# Designing a minibinder for a transposase IS30-like HTH domain-containing protein

Our target is a transposase IS30-like HTH domain-containing protein from Segatella salivae, possibly a single domain of it.

Here is the target sequence: MISEQQEKNIVSLYKEQRYSIADIMRKTNVGSAQTIYKVLEKHGVRRQRRSKQIRKISVCLDEKTDEILRAIKPRNISDFVCNLIKKCAVV

And here is the starting minibinder: GSSRRRARVIIEYDPDEEISDEGLARAAARVANIASVRIRKDGERIRIEIDIDFSNVRGSPATLIGRAIAKGIYVARRLGLLS

Backbone model:
């Protein structure tokens, strides 16, 4: 259960468009991203994803892991890997 | 696993707010004893070195790979090397 002040803080921080949902959770002491989304919906704030900040990360794989990925024959290995991460880290 | 880098994959990481530290931590916990992670800084980029022990694992190798890479991202965030 969260207070009215927490709800106001959540909305204010979100509207600044400088903080991730995880940042807002930490700053407002909220344990779930779903709570943030419910508060935004309750206050009529349309969810707007931040400007996409694509970062490139180099992932270095041992020989066996590389062999397994290549045996799957993905059309784009980076996209395949990113989708695996998303599936494995679903909230 | 190999003691040296064998293959490099560049992934486009979007710090999507739908992938929380909690989600990454759950994935990391599922592979804690079978995936080792080393983080190195390579200029302005980071390099995540991953070794996975497939010898005693049943189930989908793809799922294990995804969890291992998620572990790498989680560790990098904890170290302040990735936002």
């Amino acid at each position: 259960m969260i207070s009215e002040q927490q709800e106001k803080n959540i909305v204010s921080l979100y509207k600044e468009q400088r903080y991730s949902i995880a940042d807002i959770m930490r700053k407002t002491n909220v344990g779930s991203a779903q709570t943030i989304y419910k508060v935004l919906e309750k206050h009529g704030v349309r969810r707007q994803r931040r400007s996409k900040q694509i970062r490139k990360i180099s992932v270095c794989l041992d020989e066996k892991t590389d062999e397994i990925l290549r045996a799957i024959k993905p059309r784009n290995i980076s996209d395949f890997v990113c989708n695996l991460i998303k599936k494995c880290a679903v909230v | 696993g190999s003691s040296r880098r064998r293959a490099r994959v560049i992934i486009e990481y979007d710090p999507d707010e739908e992938i929380s530290d909690e989600g990454l931590a759950r994935a990391a916990a599922r592979v804690a004893n079978i995936a080792s992670v080393r983080i190195r800084k390579d200029g302005e980029r980071i390099r995540i070195e991953i070794d996975i022990d497939f010898s005693n694992v049943r189930g989908s190798p793809a799922t294990l790979i995804g969890r291992a890479i998620a572990k790498g991202i989680y560790v990098a965030r904890r170290l302040g090397l990735l936002s």

Every structure and outcome we will discuss comes from computation, and none has been measured.

## p.Phe54Val/p.Gly66Ser

We begin with p.Phe54Val/p.Gly66Ser, which ranks worse than its parent, the starting design. In the parent, the binder's loop residue Phe54 rests against Lys64, Thr65 and Ile68 of a target helix. Gly66, in the binder's second helix, just grazes target Leu84, Ile85 and Cys88.

The variant cannot be placed reliably, so we must reason from the old contacts. Valine may be too short to replace the ring, or serine may crowd a tight spot. We keep the parent.

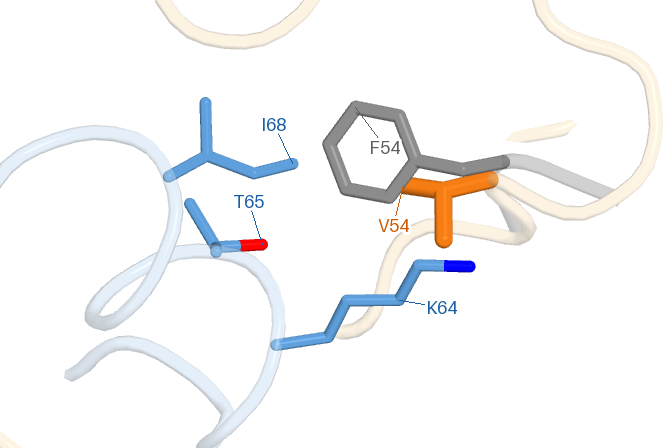
Here p.Phe54Val is laid onto the earlier pose beside target Lys64, Thr65 and Ile68, with the old side chain gray, the new one orange and target residues blue. Here and below, any dashes link polar atoms that lie close in one sampled model; only those that persist from model to model count as bonds in the text.

## p.Pro15Thr/p.Ile50Arg

With p.Pro15Thr/p.Ile50Arg, the design scores far below the parent. Binder Pro15 sits in a loop touching target Gln53, while Ile50, on the binder's third strand, makes backbone hydrogen bonds to target Cys60 and Asp62.

Again there is no trustworthy pose. A long, charged arginine might disturb the strand pairing, and losing proline might loosen the loop, but we cannot separate the two. Both mutations are dropped.

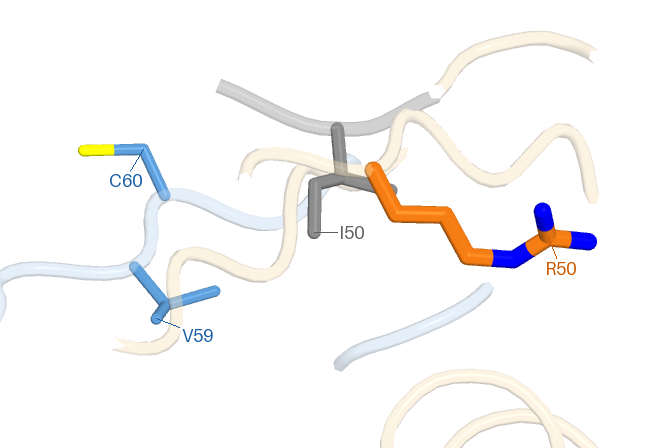
The p.Ile50Arg mutation is laid onto the earlier pose, next to target Val59 and Cys60.

## p.Glu12Asp

Now take p.Glu12Asp, which ranks far better than the parent. On the binder's first strand, Glu12 lies against target Ile54. Aspartate keeps that contact and adds a salt bridge to target Lys56. Meanwhile, the close approach of binder Arg45 to that lysine, positive against positive, disappears.

The charge at position 12 is unchanged and the side chain is just one carbon shorter, so the likely lesson is placement: the shorter acid meets the lysine better. Other contacts shift too, with binder Glu22 reaching target Val91, for example. This variant becomes the parent.

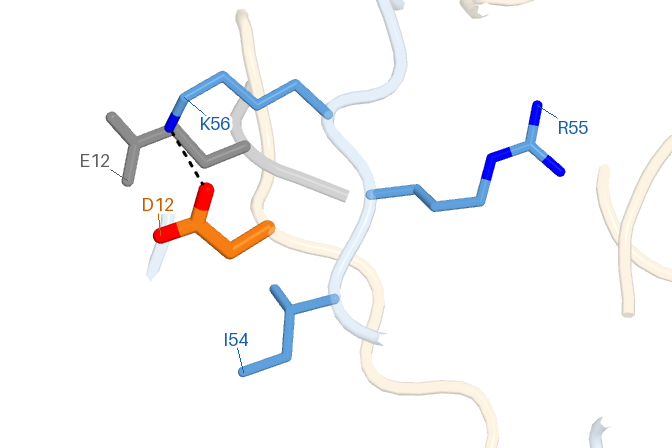
A close-up shows p.Glu12Asp with target Ile54, Arg55 and Lys56.

## p.Gly66Asn/p.Arg77Lys

The pair p.Gly66Asn/p.Arg77Lys ranks far worse than our new parent. Both sites are in the binder's second helix, where Gly66 skims target Leu84, Ile85 and Cys88, and Arg77 makes only glancing contact with target Ala22.

The variant yields no dependable pose. Both replacements of Gly66 have now appeared in lower-ranking variants, which suggests little room for a polar side chain there, though each came with another mutation. The parent stays.

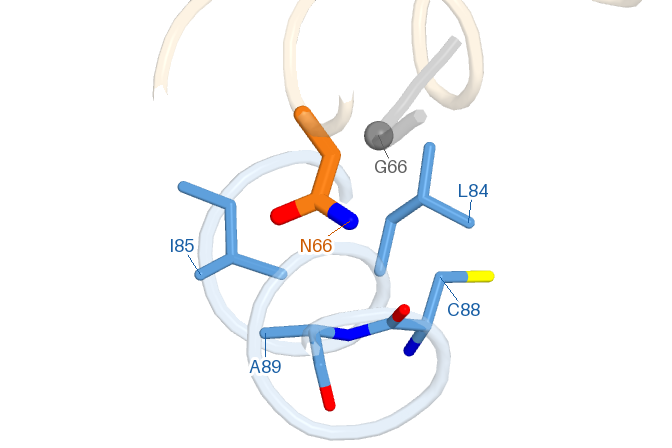
Here we see p.Gly66Asn with target Leu84, Ile85, Cys88 and Ala89.

## p.Arg8Ser

The single mutation p.Arg8Ser scores about level with the parent. Arg8, on the binder's first strand, leans on target Cys60, whereas serine only brushes Ser58, Val59 and Cys60. Binder Arg6 also loses touch with target Cys60 and Leu61, while binder Ile11 regains a contact with target Ile57.

Apparently a long, positive side chain is dispensable at position 8. With nothing gained, we do not carry the serine forward.

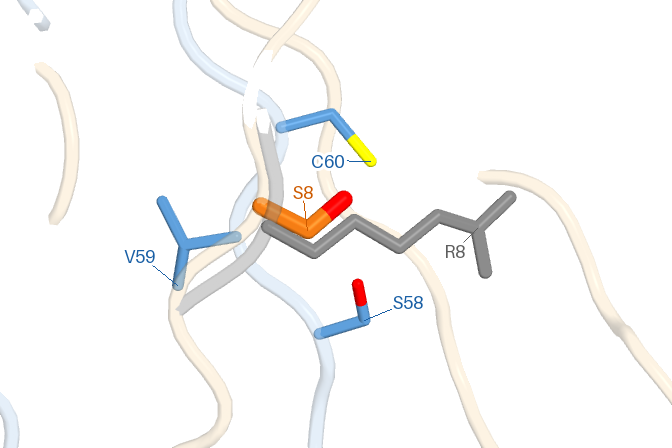
The view shows p.Arg8Ser alongside target Ser58, Val59 and Cys60.

## p.Ile69Arg/p.Leu82Ala

Next comes p.Ile69Arg/p.Leu82Ala, and it scores far below the parent. Ile69, in the binder's second helix, meets target Val59 and Ile85, and Leu82, in the binder's closing loop, covers target Ile57.

We have no reliable pose to inspect, but both mutations look costly in chemical terms. Arginine brings a charge to a hydrophobic surface, and alanine removes most of a hydrophobic side chain. Either could be responsible, and we keep neither.

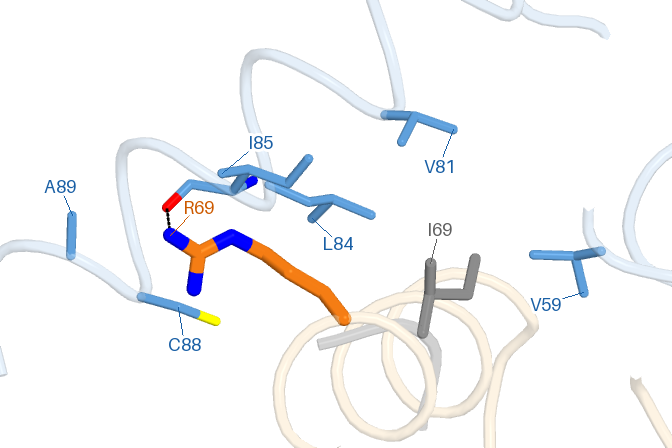
This view places p.Ile69Arg among target Val59, Val81, Leu84, Ile85, Cys88 and Ala89.

## p.Ala7Pro/p.Arg8Lys

The variant p.Ala7Pro/p.Arg8Lys ranks better than the parent. Like alanine before it, the binder's Pro7 makes a backbone hydrogen bond to target Leu61 and touches Asp66. Lys8 takes over arginine's contact with target Cys60. Next door, binder Arg6 exchanges its packing against target Leu61 for a hydrogen bond to that residue's backbone.

The mutated residues keep the same partners, so their contacts explain little. Proline may steady the loop leading into the first strand, but we never see it tested alone. Both mutations go into the parent.

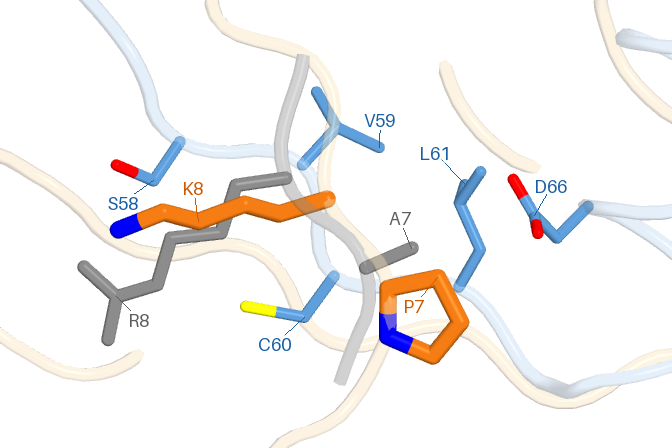
The p.Ala7Pro/p.Arg8Lys pair appears with target Ser58, Val59, Cys60, Leu61 and Asp66.

## p.Asp14Asn/p.Ile69Phe

With p.Asp14Asn/p.Ile69Phe, the design scores above the parent. In the loop after the binder's first strand, Asn14 touches target Ile54 just as aspartate did. At binder position 69, isoleucine reached target Val59 and Ile85; phenylalanine keeps those and extends to Leu61, Leu69 and Val81.

The larger ring seems to fill a hydrophobic hollow between the target's strand and helices. That is an attractive explanation, although removing the charge at position 14 could also contribute. We carry both forward.

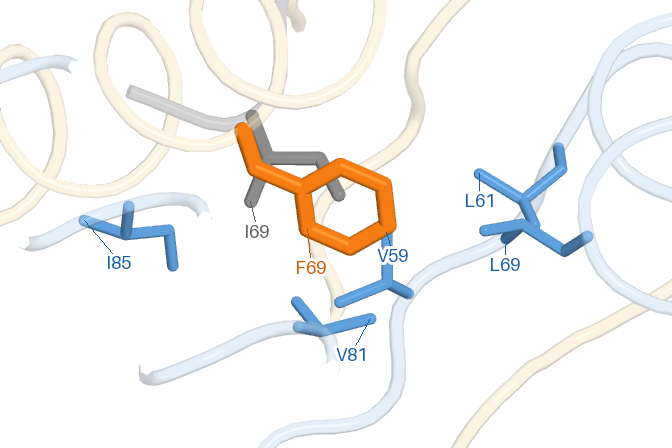
A close-up shows p.Ile69Phe with target Val59, Leu61, Leu69, Val81 and Ile85.

## p.Phe54Pro

On its own, p.Phe54Pro ranks far worse than the parent. The binder's phenylalanine spans target Lys64, Thr65 and Ile68, but proline reaches only Lys64. Binder Ile52 picks up a contact with target Thr65, evidently without making up the loss.

Here one mutation accounts for the result. We can infer that the target helix favors a broad side chain over it, although proline may also bend the binder's loop unfavorably. Phe54 stays.

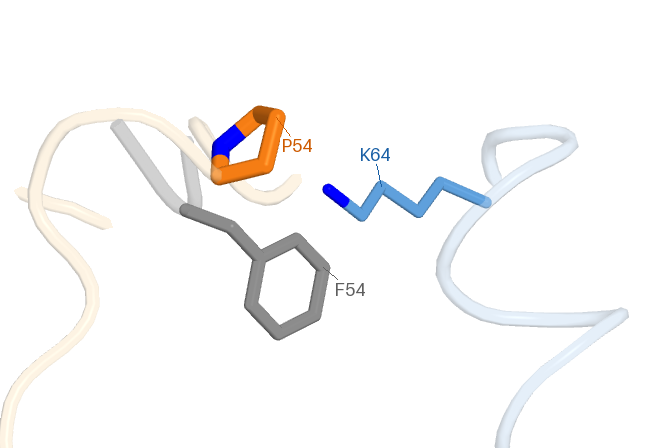
Here p.Phe54Pro is shown near target Lys64, with the old binder laid onto the new pose.

## p.Phe54Tyr

At the same position, p.Phe54Tyr ranks about even with the parent. Tyrosine preserves the ring's contacts with target Lys64 and Ile68, and now hydrogen-bonds to Thr65. Binder Phe69 slips away from target Leu69.

Set beside the proline result, this suggests that the aromatic ring is what counts. A new hydrogen bond need not improve predicted binding, since a polar group gives up water to make it. The parent is unchanged.

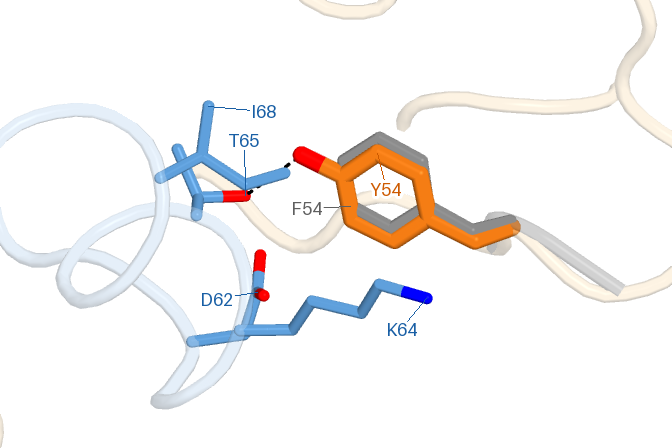
With the old binder laid onto the new pose, p.Phe54Tyr appears beside target Asp62, Lys64, Thr65 and Ile68.

## p.Glu44Asp/p.Phe69Ile

The combination p.Glu44Asp/p.Phe69Ile scores below the parent. Glu44, in a binder loop, is only just in touch with target Arg55, and Asp44 makes a backbone hydrogen bond to it. Isoleucine at binder position 69 retains target Val59 and Ile85 but gives up Leu61, Leu69 and Val81.

Notice that the ranking rose when Phe69 arrived and falls when it leaves. Each step included another mutation, so this is not proof, but it supports the idea that the ring fills the hollow better. We stay with the parent.

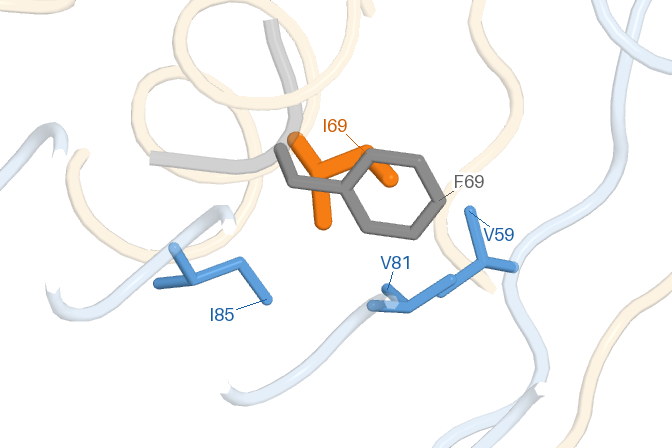
The p.Phe69Ile mutation is shown with target Val59, Val81 and Ile85, the old binder laid onto the new pose.

## p.Glu17Asp/p.Arg47Asp

For p.Glu17Asp/p.Arg47Asp, the ranking is essentially unchanged. The binder's loop residue Glu17 forms a salt bridge with target Lys86; aspartate preserves it and also nestles against the lysine. On the binder's third strand, Arg47 lies across target Ser58 and Cys60, while Asp47 scarcely reaches Ser58.

Either acid seems able to serve Lys86, and the arginine's contacts look expendable, unless a gain and a loss are cancelling. Neither mutation is retained.

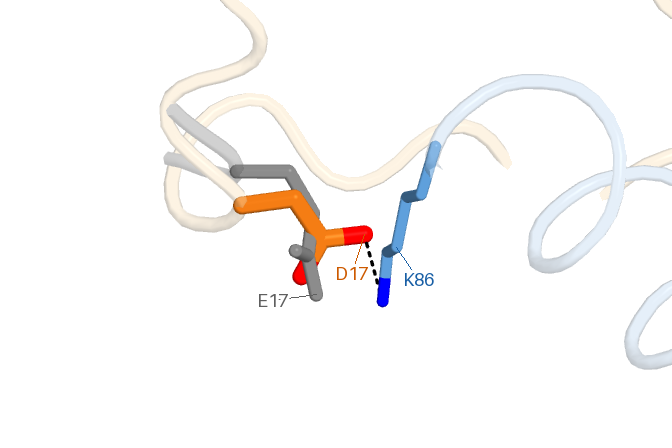
This close-up shows p.Glu17Asp with target Lys86.

## p.Glu17Pro/p.Leu81Val

The variant p.Glu17Pro/p.Leu81Val ranks worse than the parent. Proline at binder position 17 loses the salt bridge to target Lys86 and only grazes target Ile21 and Ala22. Val81, in the binder's closing loop, keeps leucine's backbone hydrogen bond to target Arg55.

Binder Asp16 takes over the salt bridge, so lost charge pairing is an incomplete explanation. Binder Ile11 loses target Val59 while gaining Ile57, and binder Ile48 loses Ile57, suggesting a wider shift that either mutation might cause. We set both aside.

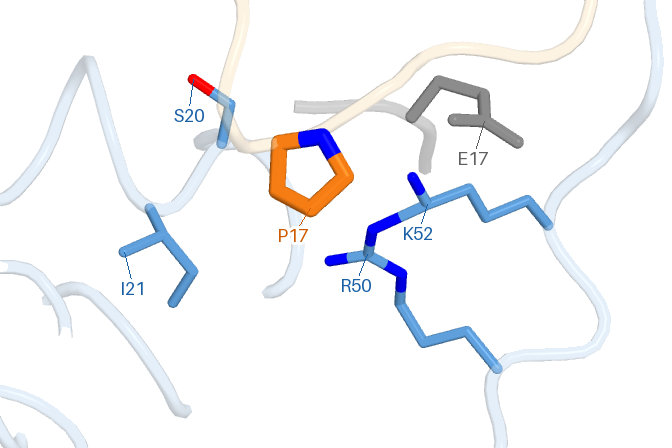
With the old binder laid onto the new pose, p.Glu17Pro is shown with target Ser20, Ile21, Arg50 and Lys52.

## p.Arg47Asp/p.Phe54Tyr

Putting together p.Arg47Asp/p.Phe54Tyr leaves the design roughly tied with the parent. Binder Asp47 again loses target Cys60 and only brushes Ser58. Binder Tyr54 again covers target Lys64 and Ile68 and hydrogen-bonds to Thr65.

Since tyrosine alone made no clear difference, we have better grounds to think that position 47 tolerates even a reversal of charge. The parent remains.

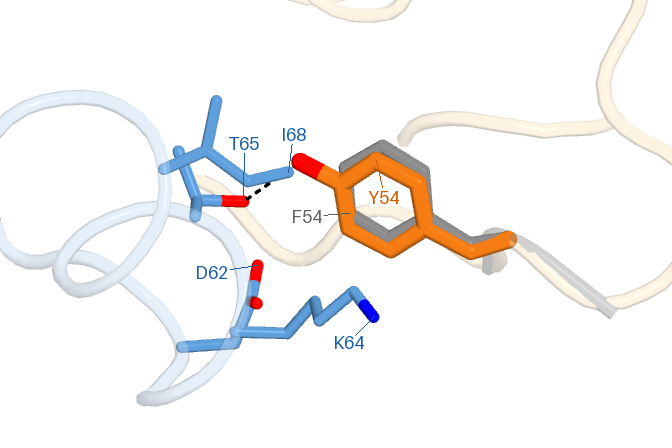
This variant's p.Phe54Tyr appears with target Asp62, Lys64, Thr65 and Ile68, the old binder laid onto the new pose.

## p.Ile46Val/p.Phe54Tyr

The pair p.Ile46Val/p.Phe54Tyr scores neither clearly above nor below the parent. On the binder's third strand, Val46 keeps isoleucine's backbone hydrogen bond to target Ser58 and adds a contact with Ile57. Binder Tyr54 repeats its arrangement against target Lys64, Thr65 and Ile68.

Both swaps preserve the character of the original side chain, which probably explains why so little changes. We adopt neither.

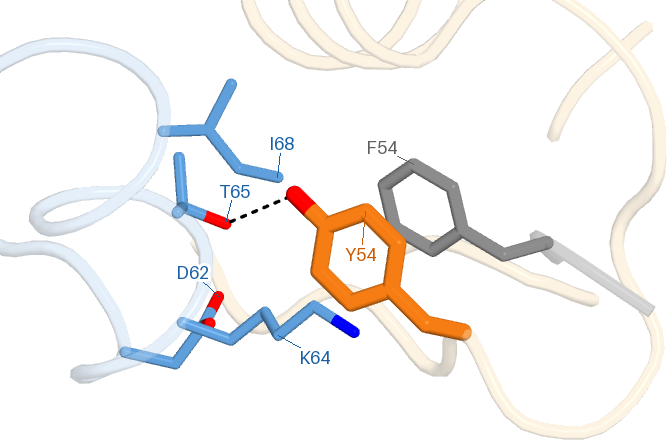
Here p.Phe54Tyr is drawn with target Asp62, Lys64, Thr65 and Ile68.

## p.Ile46Val

Taken alone, p.Ile46Val ranks about the same as the parent. The binder's backbone hydrogen bond to target Ser58 persists, though this time the added contact with Ile57 is absent.

Valine and isoleucine both branch close to the backbone and suit strands, so either can plausibly support this pairing. We keep isoleucine.

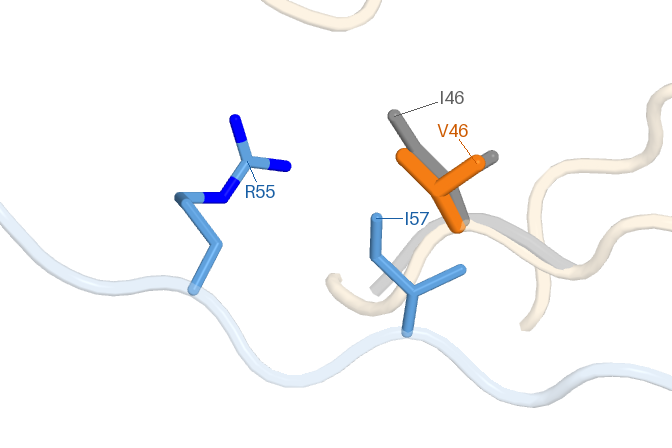
The view shows p.Ile46Val beside target Arg55 and Ile57.

## p.Lys8Pro/p.Ile46Trp

With p.Lys8Pro/p.Ile46Trp, the design scores below the parent. Binder Pro8 still touches target Cys60, as lysine did, but neighboring Pro7 loses its backbone hydrogen bond to target Leu61. Binder Trp46 leans on target Ile57, and the backbone hydrogen bond that Ile46 made to Ser58 is gone.

So the pairing frays along both binder strands. Proline fits poorly within a strand and cannot donate a backbone hydrogen bond, while tryptophan may be bulky enough to push its strand away. We cannot apportion the loss, and we keep the parent.

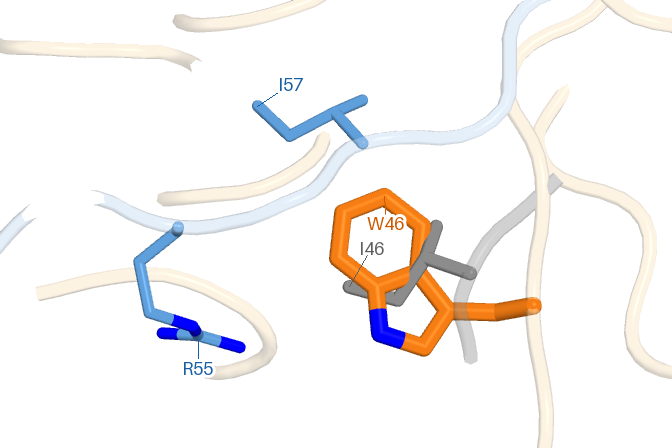
The p.Ile46Trp mutation appears with target Arg55 and Ile57, the old binder laid onto the new pose.

## The resulting design and what this target wants

The best design overall carries p.Ala7Pro/p.Arg8Lys/p.Glu12Asp/p.Asp14Asn/p.Ile69Phe. It ranks far better than the start, and its interface is predicted with confidence.

Here is its sequence: GSSRRRPKVIIDYNPDEEISDEGLARAAARVANIASVRIRKDGERIRIEIDIDFSNVRGSPATLIGRAFAKGIYVARRLGLLS

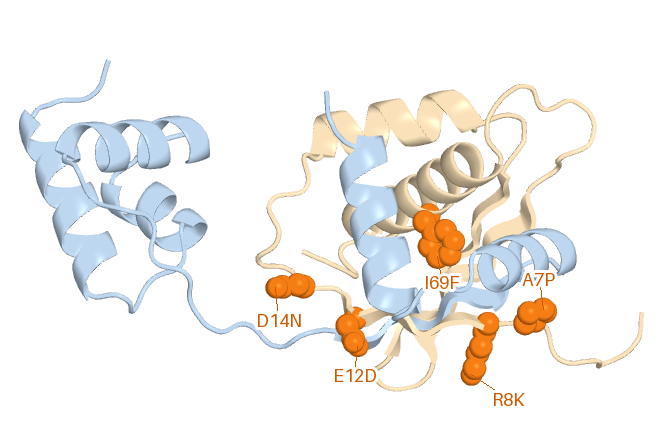
The whole final complex is shown with the target pale blue, the binder pale orange and the side chains that differ from the start as orange spheres.

What should we take away? The predictions favor a binder that pairs with the target's Arg55 to Asp62 stretch from both sides, through the backbones of binder positions 7, 9, 11 and 13 on one side and 46, 48, 50 and 52 on the other. These segments mostly carry hydrophobic, strand-friendly side chains. Proline at 7 belongs to an improved variant, but proline at 8, tryptophan at 46 and arginine at 50 all appear in lower-ranking ones.

Beyond the strands, the predictions favor an aromatic ring at binder position 54, either phenylalanine or tyrosine, over target Lys64, Thr65 and Ile68. They also point to phenylalanine at 69, in the hollow around target Val59, Leu61, Val81 and Ile85. For charge, the clearest preference is aspartate at binder position 12, facing target Lys56, and either acid at 17 can meet target Lys86. Binder positions 8 and 47 leave some freedom in size and charge.

The clearest mutation to avoid is proline at binder position 54. On the weaker evidence of paired mutations, the predictions also discourage a charge at 69, a polar replacement for Gly66, proline at 17, and trimming the hydrophobic side chains at 54 and 82.